How does a small helical protein grip a surface made largely of charges and loops? The site considered here, on a NUDIX domain-containing protein from Algihabitans, is rich in carboxylates, with some arginines and scattered nonpolar side chains among them. Water already solvates charged groups well, so a binder has to repay the cost of displacing it through complementary charge and close packing.

Target sequence: MITFGVIEPGRFYTPRRGAYALILTENDDLLVIDQRGEIILPGGGLDPGESEEEALRREMIEETGHALALGAKIGEAREFAYEVDYDSHFEKLCVFFRATLGARVAEPIEDDHTMVWMPRSEAAERLSKGSQRWAAARAS

The starting design, an 81-residue minibinder: EEEEERELVREILEFLEEGDEEFIEAYREIRREFKRLRKELKKRFGDEEFRKAVKVLKRYMMEKMRELLEIFKRRREERRR

Modelled complex:
Amino acid sequence: MITFGVIEPGRFYTPRRGAYALILTENDDLLVIDQRGEIILPGGGLDPGESEEEALRREMIEETGHALALGAKIGEAREFAYEVDYDSHFEKLCVFFRATLGARVAEPIEDDHTMVWMPRSEAAERLSKGSQRWAAARAS
Amino acid sequence: EEEEERELVREILEFLEEGDEEFIEAYREIRREFKRLRKELKKRFGDEEFRKAVKVLKRYMMEKMRELLEIFKRRREERRR
Repeated sequence: MITFGVIEPGRFYTPRRGAYALILTENDDLLVIDQRGEIILPGGGLDPGESEEEALRREMIEETGHALALGAKIGEAREFAYEVDYDSHFEKLCVFFRATLGARVAEPIEDDHTMVWMPRSEAAERLSKGSQRWAAARAS
Repeated sequence: EEEEERELVREILEFLEEGDEEFIEAYREIRREFKRLRKELKKRFGDEEFRKAVKVLKRYMMEKMRELLEIFKRRREERRR
């Protein structure tokens, strides 16, 4: 499994599973989230009892207010990262899926998340997480 | 226990997808409380104790989600009458 991030010796990393969506238009534009200047893929960690699909559907509503149609799995990666919202370091097992943006069903719950469409090639350079840049490059 | 968690997840997702503003606001407050409490546990405990405390916190948050769901399920039944 490909691994991203720099492991700090002696630091405790909390294990976490996460699921992320690669949502593309016909013009190869990718949906990303701008969270306070950080560019990330829609998605996040699984809650207890969730499947990867259920977590993605929940995260999409929280982050964008949109439903989601899940497509093929693109791949998996491990990433060691610090998450500001949790003030914690995680060992993330990240699963990446192609997906289609569904209808808007609600106002987004997360008020600091802005949907941004950008060329996939640009996203592959600008996504803040190495695993997500890798996934974006593979999402053709 | 595992089946109960899966049913809770499914029902919460249904209410989120319906877009009920009151449910979503209450859901949001529970999520914010979890994050705040988790940060406090991180400050207070070393790694091993923190992991144990987070497990307890997750059970607490699941109980709060069940309580929220029961309230809104009851309201849905009342509106059907």

All structures and changes in binding below are computed predictions, unconfirmed by measurement. Each mutant is built on the running best and compared with it.

## Mutant 1: L16F/R28W/K39Y

The L16F/R28W/K39Y mutant is predicted to bind the target worse than the starting design. Originally, binder Leu16, Arg28 and Lys39 rest on target Ile61, Ile109 and Asp87, respectively. The mutant docks differently: Phe16 meets target Pro48 and Gly49, Trp28 meets target Asp47 and Arg58, and Tyr39 hydrogen-bonds to target Asp111 and the Asp112 backbone. The new contacts apparently do not repay the old, and the starting design stays.

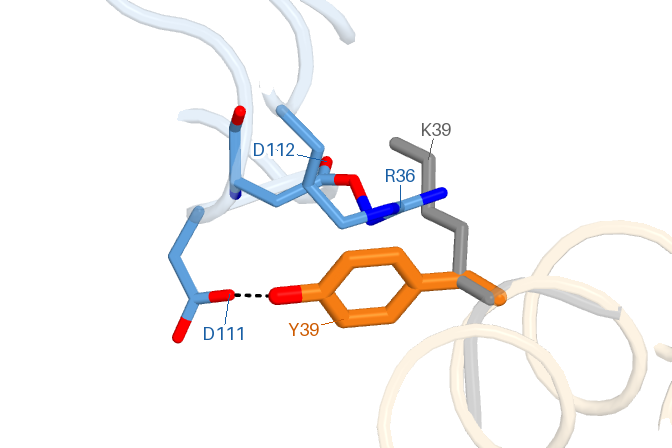
K39Y near target Arg36, Asp111 and Asp112, with the old binder laid onto the new pose (old side chain gray, new orange, target residues blue). These views use one predicted model apiece and draw its polar contacts as dashes; only those that persist from model to model count as bonds in the text.

## Mutant 2: D47K

Following D47K, the binder is expected to hold the target far less tightly. Binder Asp47 lies against target Phe12, whereas the lysine touches target Asp87 and approaches target Arg11. Repulsion from that arginine may contribute, since even an acidic surface has positive spots. Binder Arg38 also loses its hydrogen bond to target Ser88. The mutation is dropped.

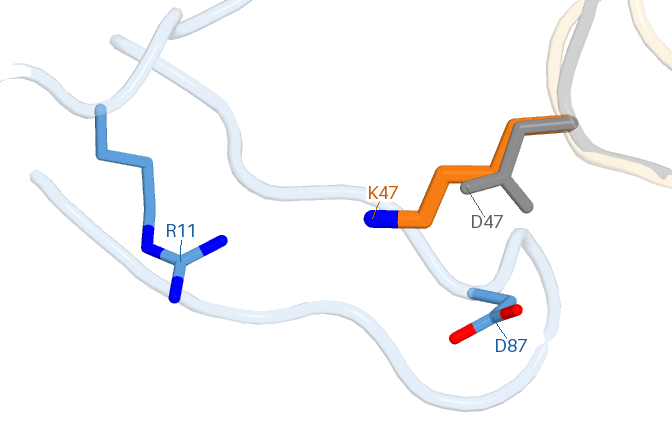
D47K with target Arg11 and Asp87, the old binder laid onto the new pose.

## Mutant 3: L13I/R38K

If L13I/R38K is tested, it is predicted to come out far behind the running best. Binder Leu13 normally nestles among target Glu54, Arg57 and Arg58, whose methylene groups can offer nonpolar surface, while binder Arg38 hydrogen-bonds to target Ser88 and the Tyr86 backbone. Both substitutions look conservative, yet the mutant cannot be placed reliably on the target. Neither can be blamed alone, and neither is kept.

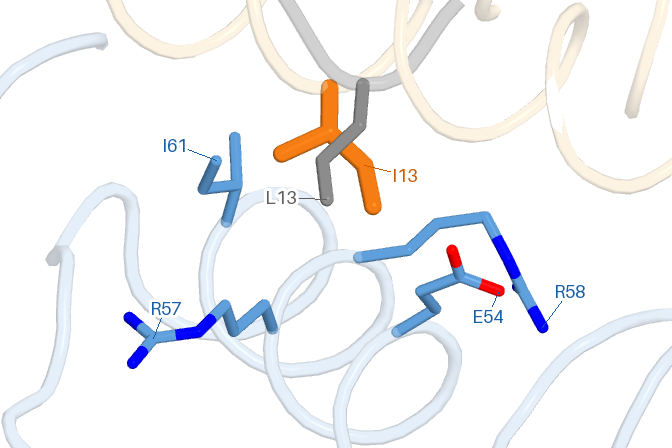
L13I among target Glu54, Arg57, Arg58 and Ile61.

## Mutant 4: E5L/R31K

All told, E5L/R31K is modelled to bind more strongly, and it becomes the running best. Binder Glu5 touches only target Gly49; leucine adds the ring of target Pro48 and removes a negative charge beside an acidic loop. Binder Lys31 retains the arginine's salt bridge to target Glu62, lacks the one to target Asp47 in this model, and remains near the like-charged target Arg58. Better nonpolar packing is a plausible cause, though the two mutations are not separated.

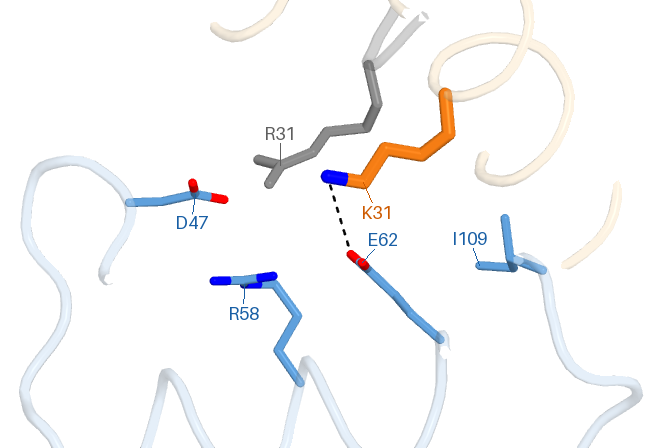
R31K with target Asp47, Arg58, Glu62 and Ile109.

## Mutant 5: L13F/R28H/R38K

Upon L13F/R28H/R38K, the complex is predicted to form far less readily. In the running best, Leu13 sits against the target helix, Arg28 leans on target Ile109, and Arg38 just grazes target Tyr86. No trustworthy arrangement emerges for the mutant, which is discarded. It shares R38K and the loss of Leu13 with mutant 3, so both remain suspects.

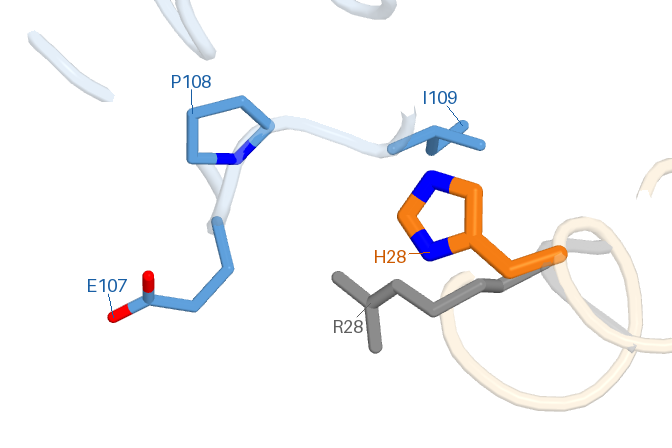
R28H beside target Glu107, Pro108 and Ile109, the mutant laid onto the earlier design's pose.

## Mutant 6: R38S

Under R38S, the computed affinity moves sharply downward. The contacts do not explain this. Serine packs against target Tyr86, which the arginine only brushes, while binder Phe34 gains contact with that ring and binder Lys35 forms a salt bridge with target Asp85. A busier interface need not be a better one, and the binder keeps Arg38.

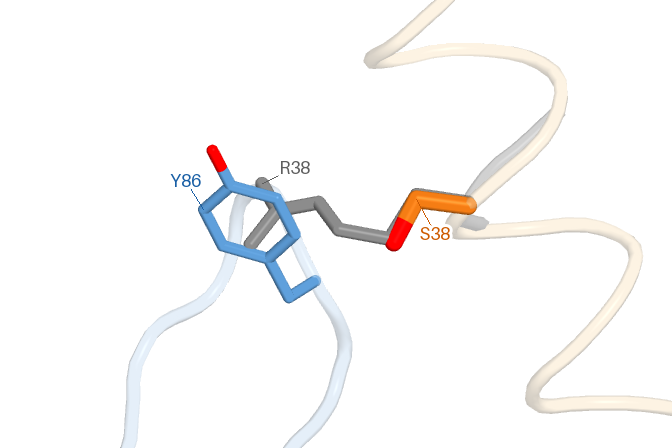
R38S beside target Tyr86, the old binder laid onto the new pose.

## Mutant 7: V9A

For V9A, the prediction is better binding, so the mutation joins E5L/R31K in the running best. Binder Val9 touches target Gly49, Glu50 and Glu54. Alanine keeps Gly49 and Glu50 as partners, and binder Leu5 loses its contact with target Gly49. Lost contacts hardly explain a gain, but a smaller side chain may sit more comfortably against the loop, and alanine generally suits a helix better than beta-branched valine.

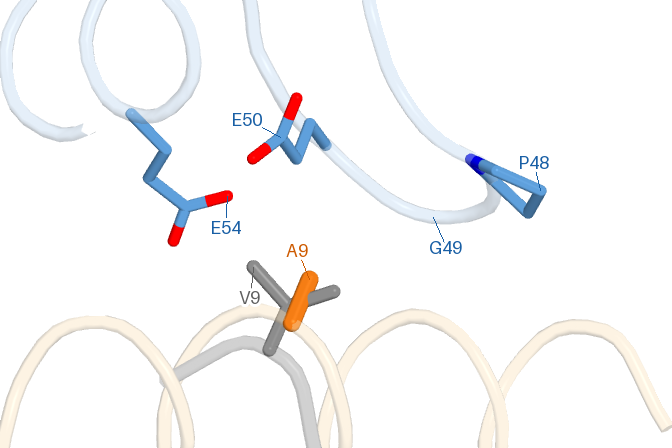
V9A facing target Pro48, Gly49, Glu50 and Glu54.

## Mutant 8: L16E/Y27M/R38V

Following L16E/Y27M/R38V, binding is expected to be far looser. Glutamate puts a charge where binder Leu16 covers target Ile61, and methionine lacks the hydroxyl with which binder Tyr27 hydrogen-bonds to target Glu62. The binder settles differently, with Met27 on target Pro48, Glu16 scarcely reaching it, and Val38 on target Asp85. Either chemical mismatch could undermine the original arrangement. The set is rejected.

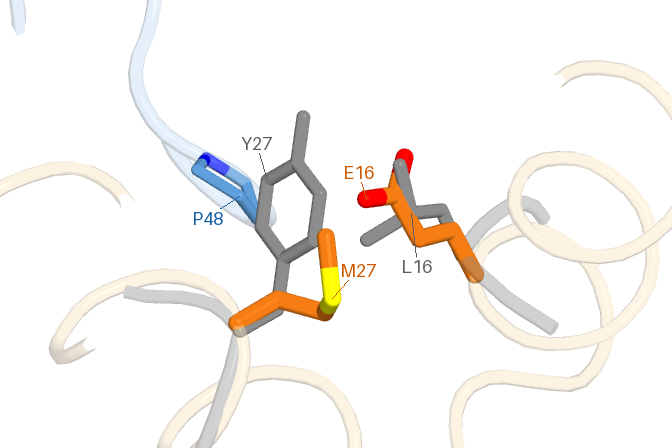
Y27M and L16E near target Pro48, the old binder laid onto the new pose.

## Mutant 9: L13H/K35N

In a test, L13H/K35N is expected to finish far behind the running best. Binder His13 keeps the leucine's contacts with target Glu54 and Arg58, but leaves target Arg57 and hydrogen-bonds to target Glu50. Binder Asn35 gives up the lysine's glancing contact with target Glu110. Elsewhere, binder Arg6 gains a salt bridge to target Glu54, while binder Glu17 and Lys42 stop packing against target Ile61 and Asp87. The polar gains seem a poor exchange for that packing, and neither mutation is retained.

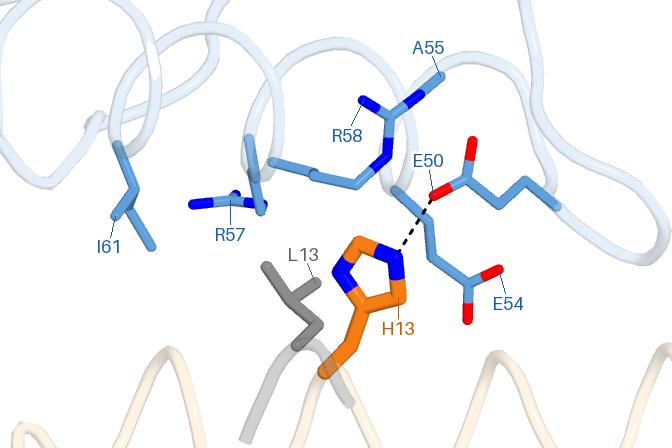
L13H among target Glu50, Glu54, Arg57, Arg58 and Ile61.

## Mutant 10: L16Y/M62W

Overall, L16Y/M62W is computed to bind far more weakly and is set aside. The binder shifts: position 16 moves from target Ile61 to target Pro48 and Gly49, while binder positions 5 and 62 both lose hold of that proline. Binder Glu17 also parts from target Arg57 and Ile61. Tyrosine ends up where phenylalanine does in mutant 1, hinting that an aromatic ring fits the leucine's place poorly.

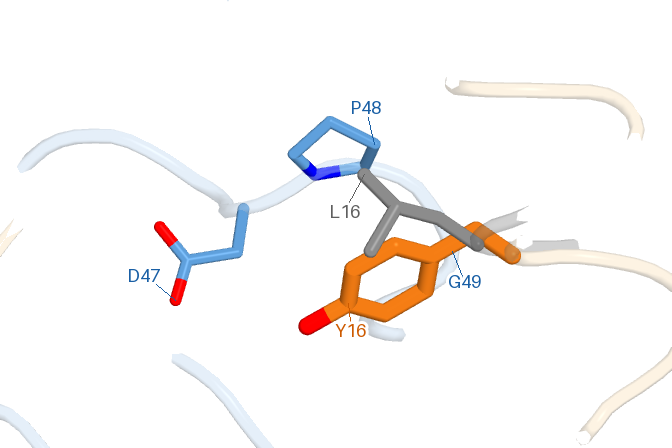
L16Y with target Asp47, Pro48 and Gly49, the old binder laid onto the new pose.

## Mutant 11: R38V/Y60E

With R38V/Y60E, the complex is predicted to form about as readily, so the running best stands. Binder Val38 still lies against target Tyr86, without the arginine's hydrogen bond to its backbone. Binder position 60 has no lasting target contact as either residue. Arginine is thus replaceable in this setting. Valine may offer nonpolar surface that serine lacks, although Y60E and the intervening V9A cloud the comparison.

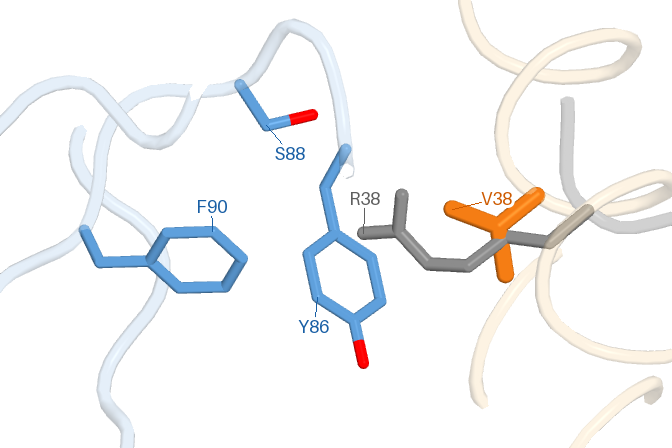
R38V near target Tyr86, Ser88 and Phe90.

## Mutant 12: R6M

Under R6M, the predicted affinity falls steeply. Binder Arg6 only skims target Gly49, but the methionine lands on target Phe12 in a different binding mode. So faint an original contact says little about the loss; perhaps the positive charge helps orient the binder on an acidic surface or stabilizes its own helix. The arginine stays.

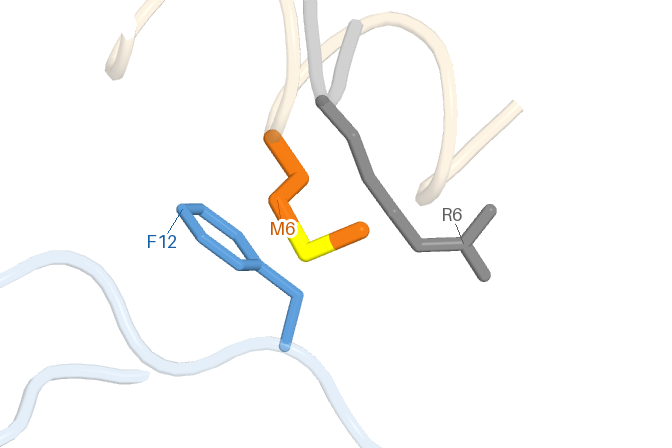
R6M beside target Phe12, the old binder laid onto the new pose.

## Mutant 13: L16F/K39L/R51E

The prediction for L16F/K39L/R51E is much worse binding. In a rearranged complex, binder position 16 again trades target Ile61 for target Pro48. Binder position 39, previously without a regular partner, meets target Glu110 and Asp112, and binder position 51 leaves target Phe12 for target Val84. The recurring move strengthens suspicion of a ring at position 16, though the charge reversal may also matter. Nothing is carried forward.

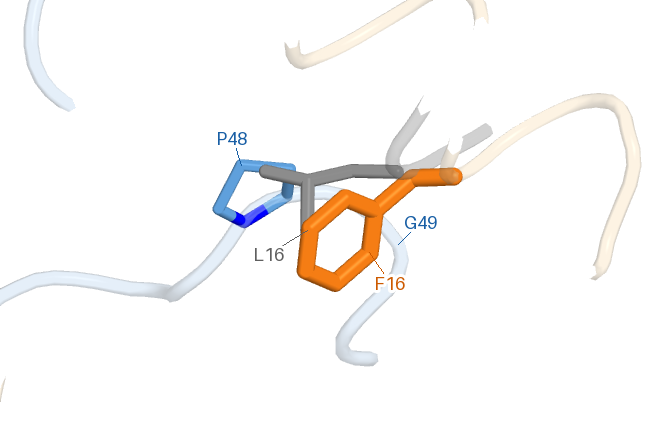
L16F near target Pro48 and Gly49, the old binder laid onto the new pose.

## Mutant 14: L13W/M62W

Following L13W/M62W, the binder is expected to grip far less tightly. Large, rigid indoles replace binder Leu13, against the target helix, and binder Met62, against target Pro48. Crowding is conceivable, but the mutant has no dependable docked structure in which to check it. Both mutations are dropped.

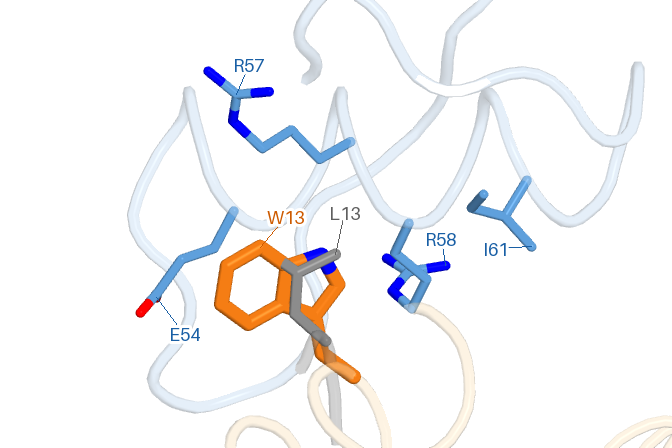
L13W with target Glu54, Arg57, Arg58 and Ile61.

## Mutant 15: L13Q/K35E/M62F

If tested, L13Q/K35E/M62F is predicted to trail the running best. The binder takes another position, in which Gln13 no longer engages the target helix and Phe62 is off target Pro48. Binder position 35 leaves the edge of target Glu110 to form a salt bridge with target Arg16 and a hydrogen bond with target Tyr86. These pairings apparently fail to offset the lost packing, and the running best is unchanged.

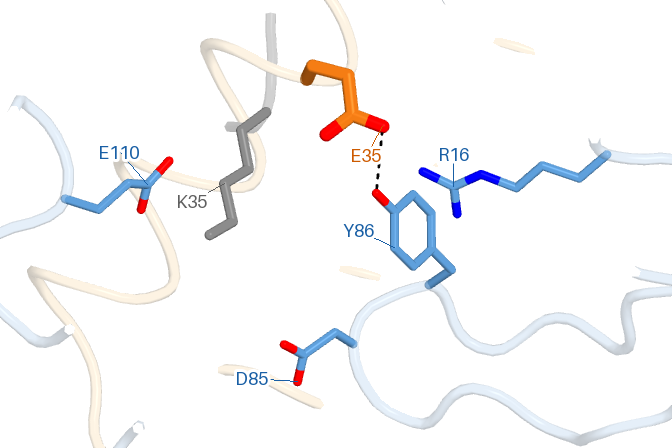
K35E with target Arg16, Asp85, Tyr86 and Glu110.

## Mutant 16: E21P/K42R/Y60E

Taken together, E21P/K42R/Y60E is modelled to strengthen binding, and all three mutations are kept. Binder Arg42 preserves the lysine's packing and backbone hydrogen bond with target Asp87, and its guanidinium adds a salt bridge to that residue. Binder Asp47 and Glu48 gain contact with target Phe12, and binder Arg51 with target Thr14. The salt bridge is an attractive explanation, but binder positions 21 and 60, with no steady target partner before or after, could act through the fold.

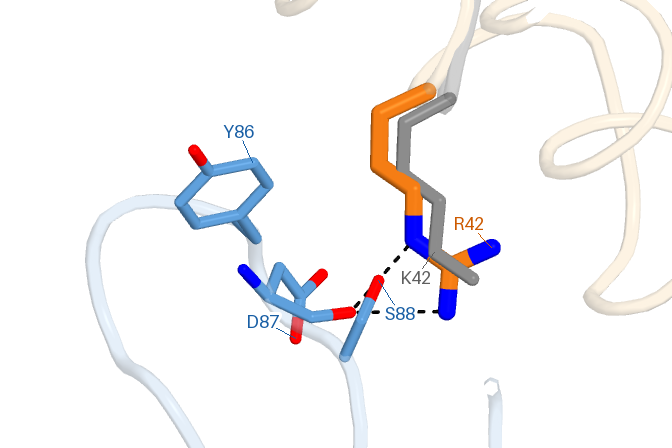
K42R beside target Tyr86, Asp87 and Ser88.

## Mutant 17: E17L/R28G

Upon E17L/R28G, the complex is computed to form about as readily as before. Binder Leu17 gives up the glutamate's salt bridge to target Arg57, keeps target Ile61 and adds target Ala67. Binder Gly28 retains only a trace of the arginine's contact with target Ile109. New nonpolar contact may balance the losses, or each change may matter little. The pair is not adopted.

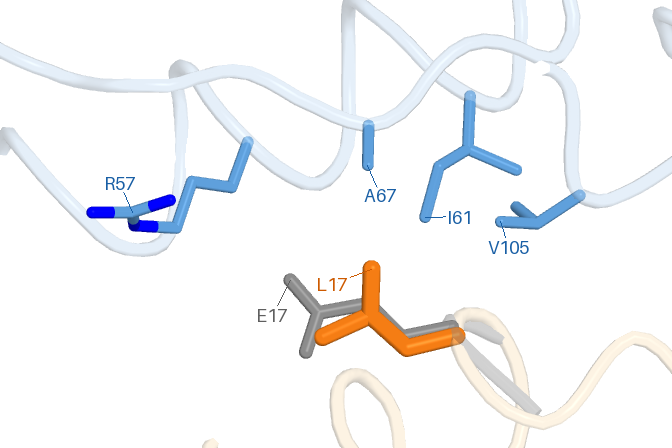
E17L among target Arg57, Ile61, Ala67 and Val105.

## What the target asks of a binder

The overall best is mutant 16, which carries E5L/V9A/E21P/R31K/K42R/Y60E. It is predicted to bind far better than the starting design, with a confidently modelled interface.

Final sequence: EEEELRELAREILEFLEEGDPEFIEAYREIKREFKRLRKELRKRFGDEEFRKAVKVLKREMMEKMRELLEIFKRRREERRR

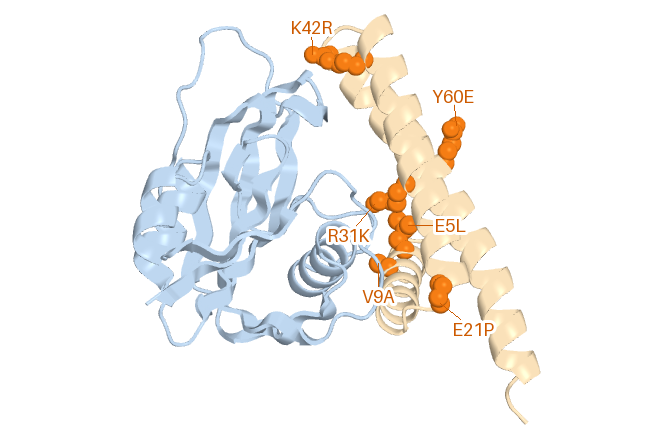
The whole final complex, with the target pale blue, the binder pale orange and side chains that differ from the start as orange spheres.

The predictions favor aliphatic side chains of modest size along the binder's first helix: Leu5 on target Pro48, a small Ala9 against target Gly49 and Glu50, Leu13 among target Glu54, Arg57 and Arg58, and Leu16 on target Ile61. Binder Met62 also covers the proline. Every mutant replacing Leu13, Leu16 or Met62 fares worse, so aromatic or polar substitutes there look risky, although none is tried alone.

On the second helix, the favored design offers hydrogen-bond donors and positive charges to the target's carboxylates. Binder Tyr27 meets target Glu62, and binder Lys31 pairs with target Glu62 and, in the final model, target Asp47. Binder Arg32, Lys35, Arg38 and Arg42 pair with target Asp111, Glu110, Asp85 and Asp87, respectively. From the third helix, binder Asp47, Glu48 and Arg51 gather around target Phe12.

Binder positions 17 and 28 appear more forgiving, and position 38 tolerates valine alongside Y60E. The clearest things to avoid come from single mutations of the binder: the predictions strongly disfavor serine at 38, lysine at 47 and methionine at 6.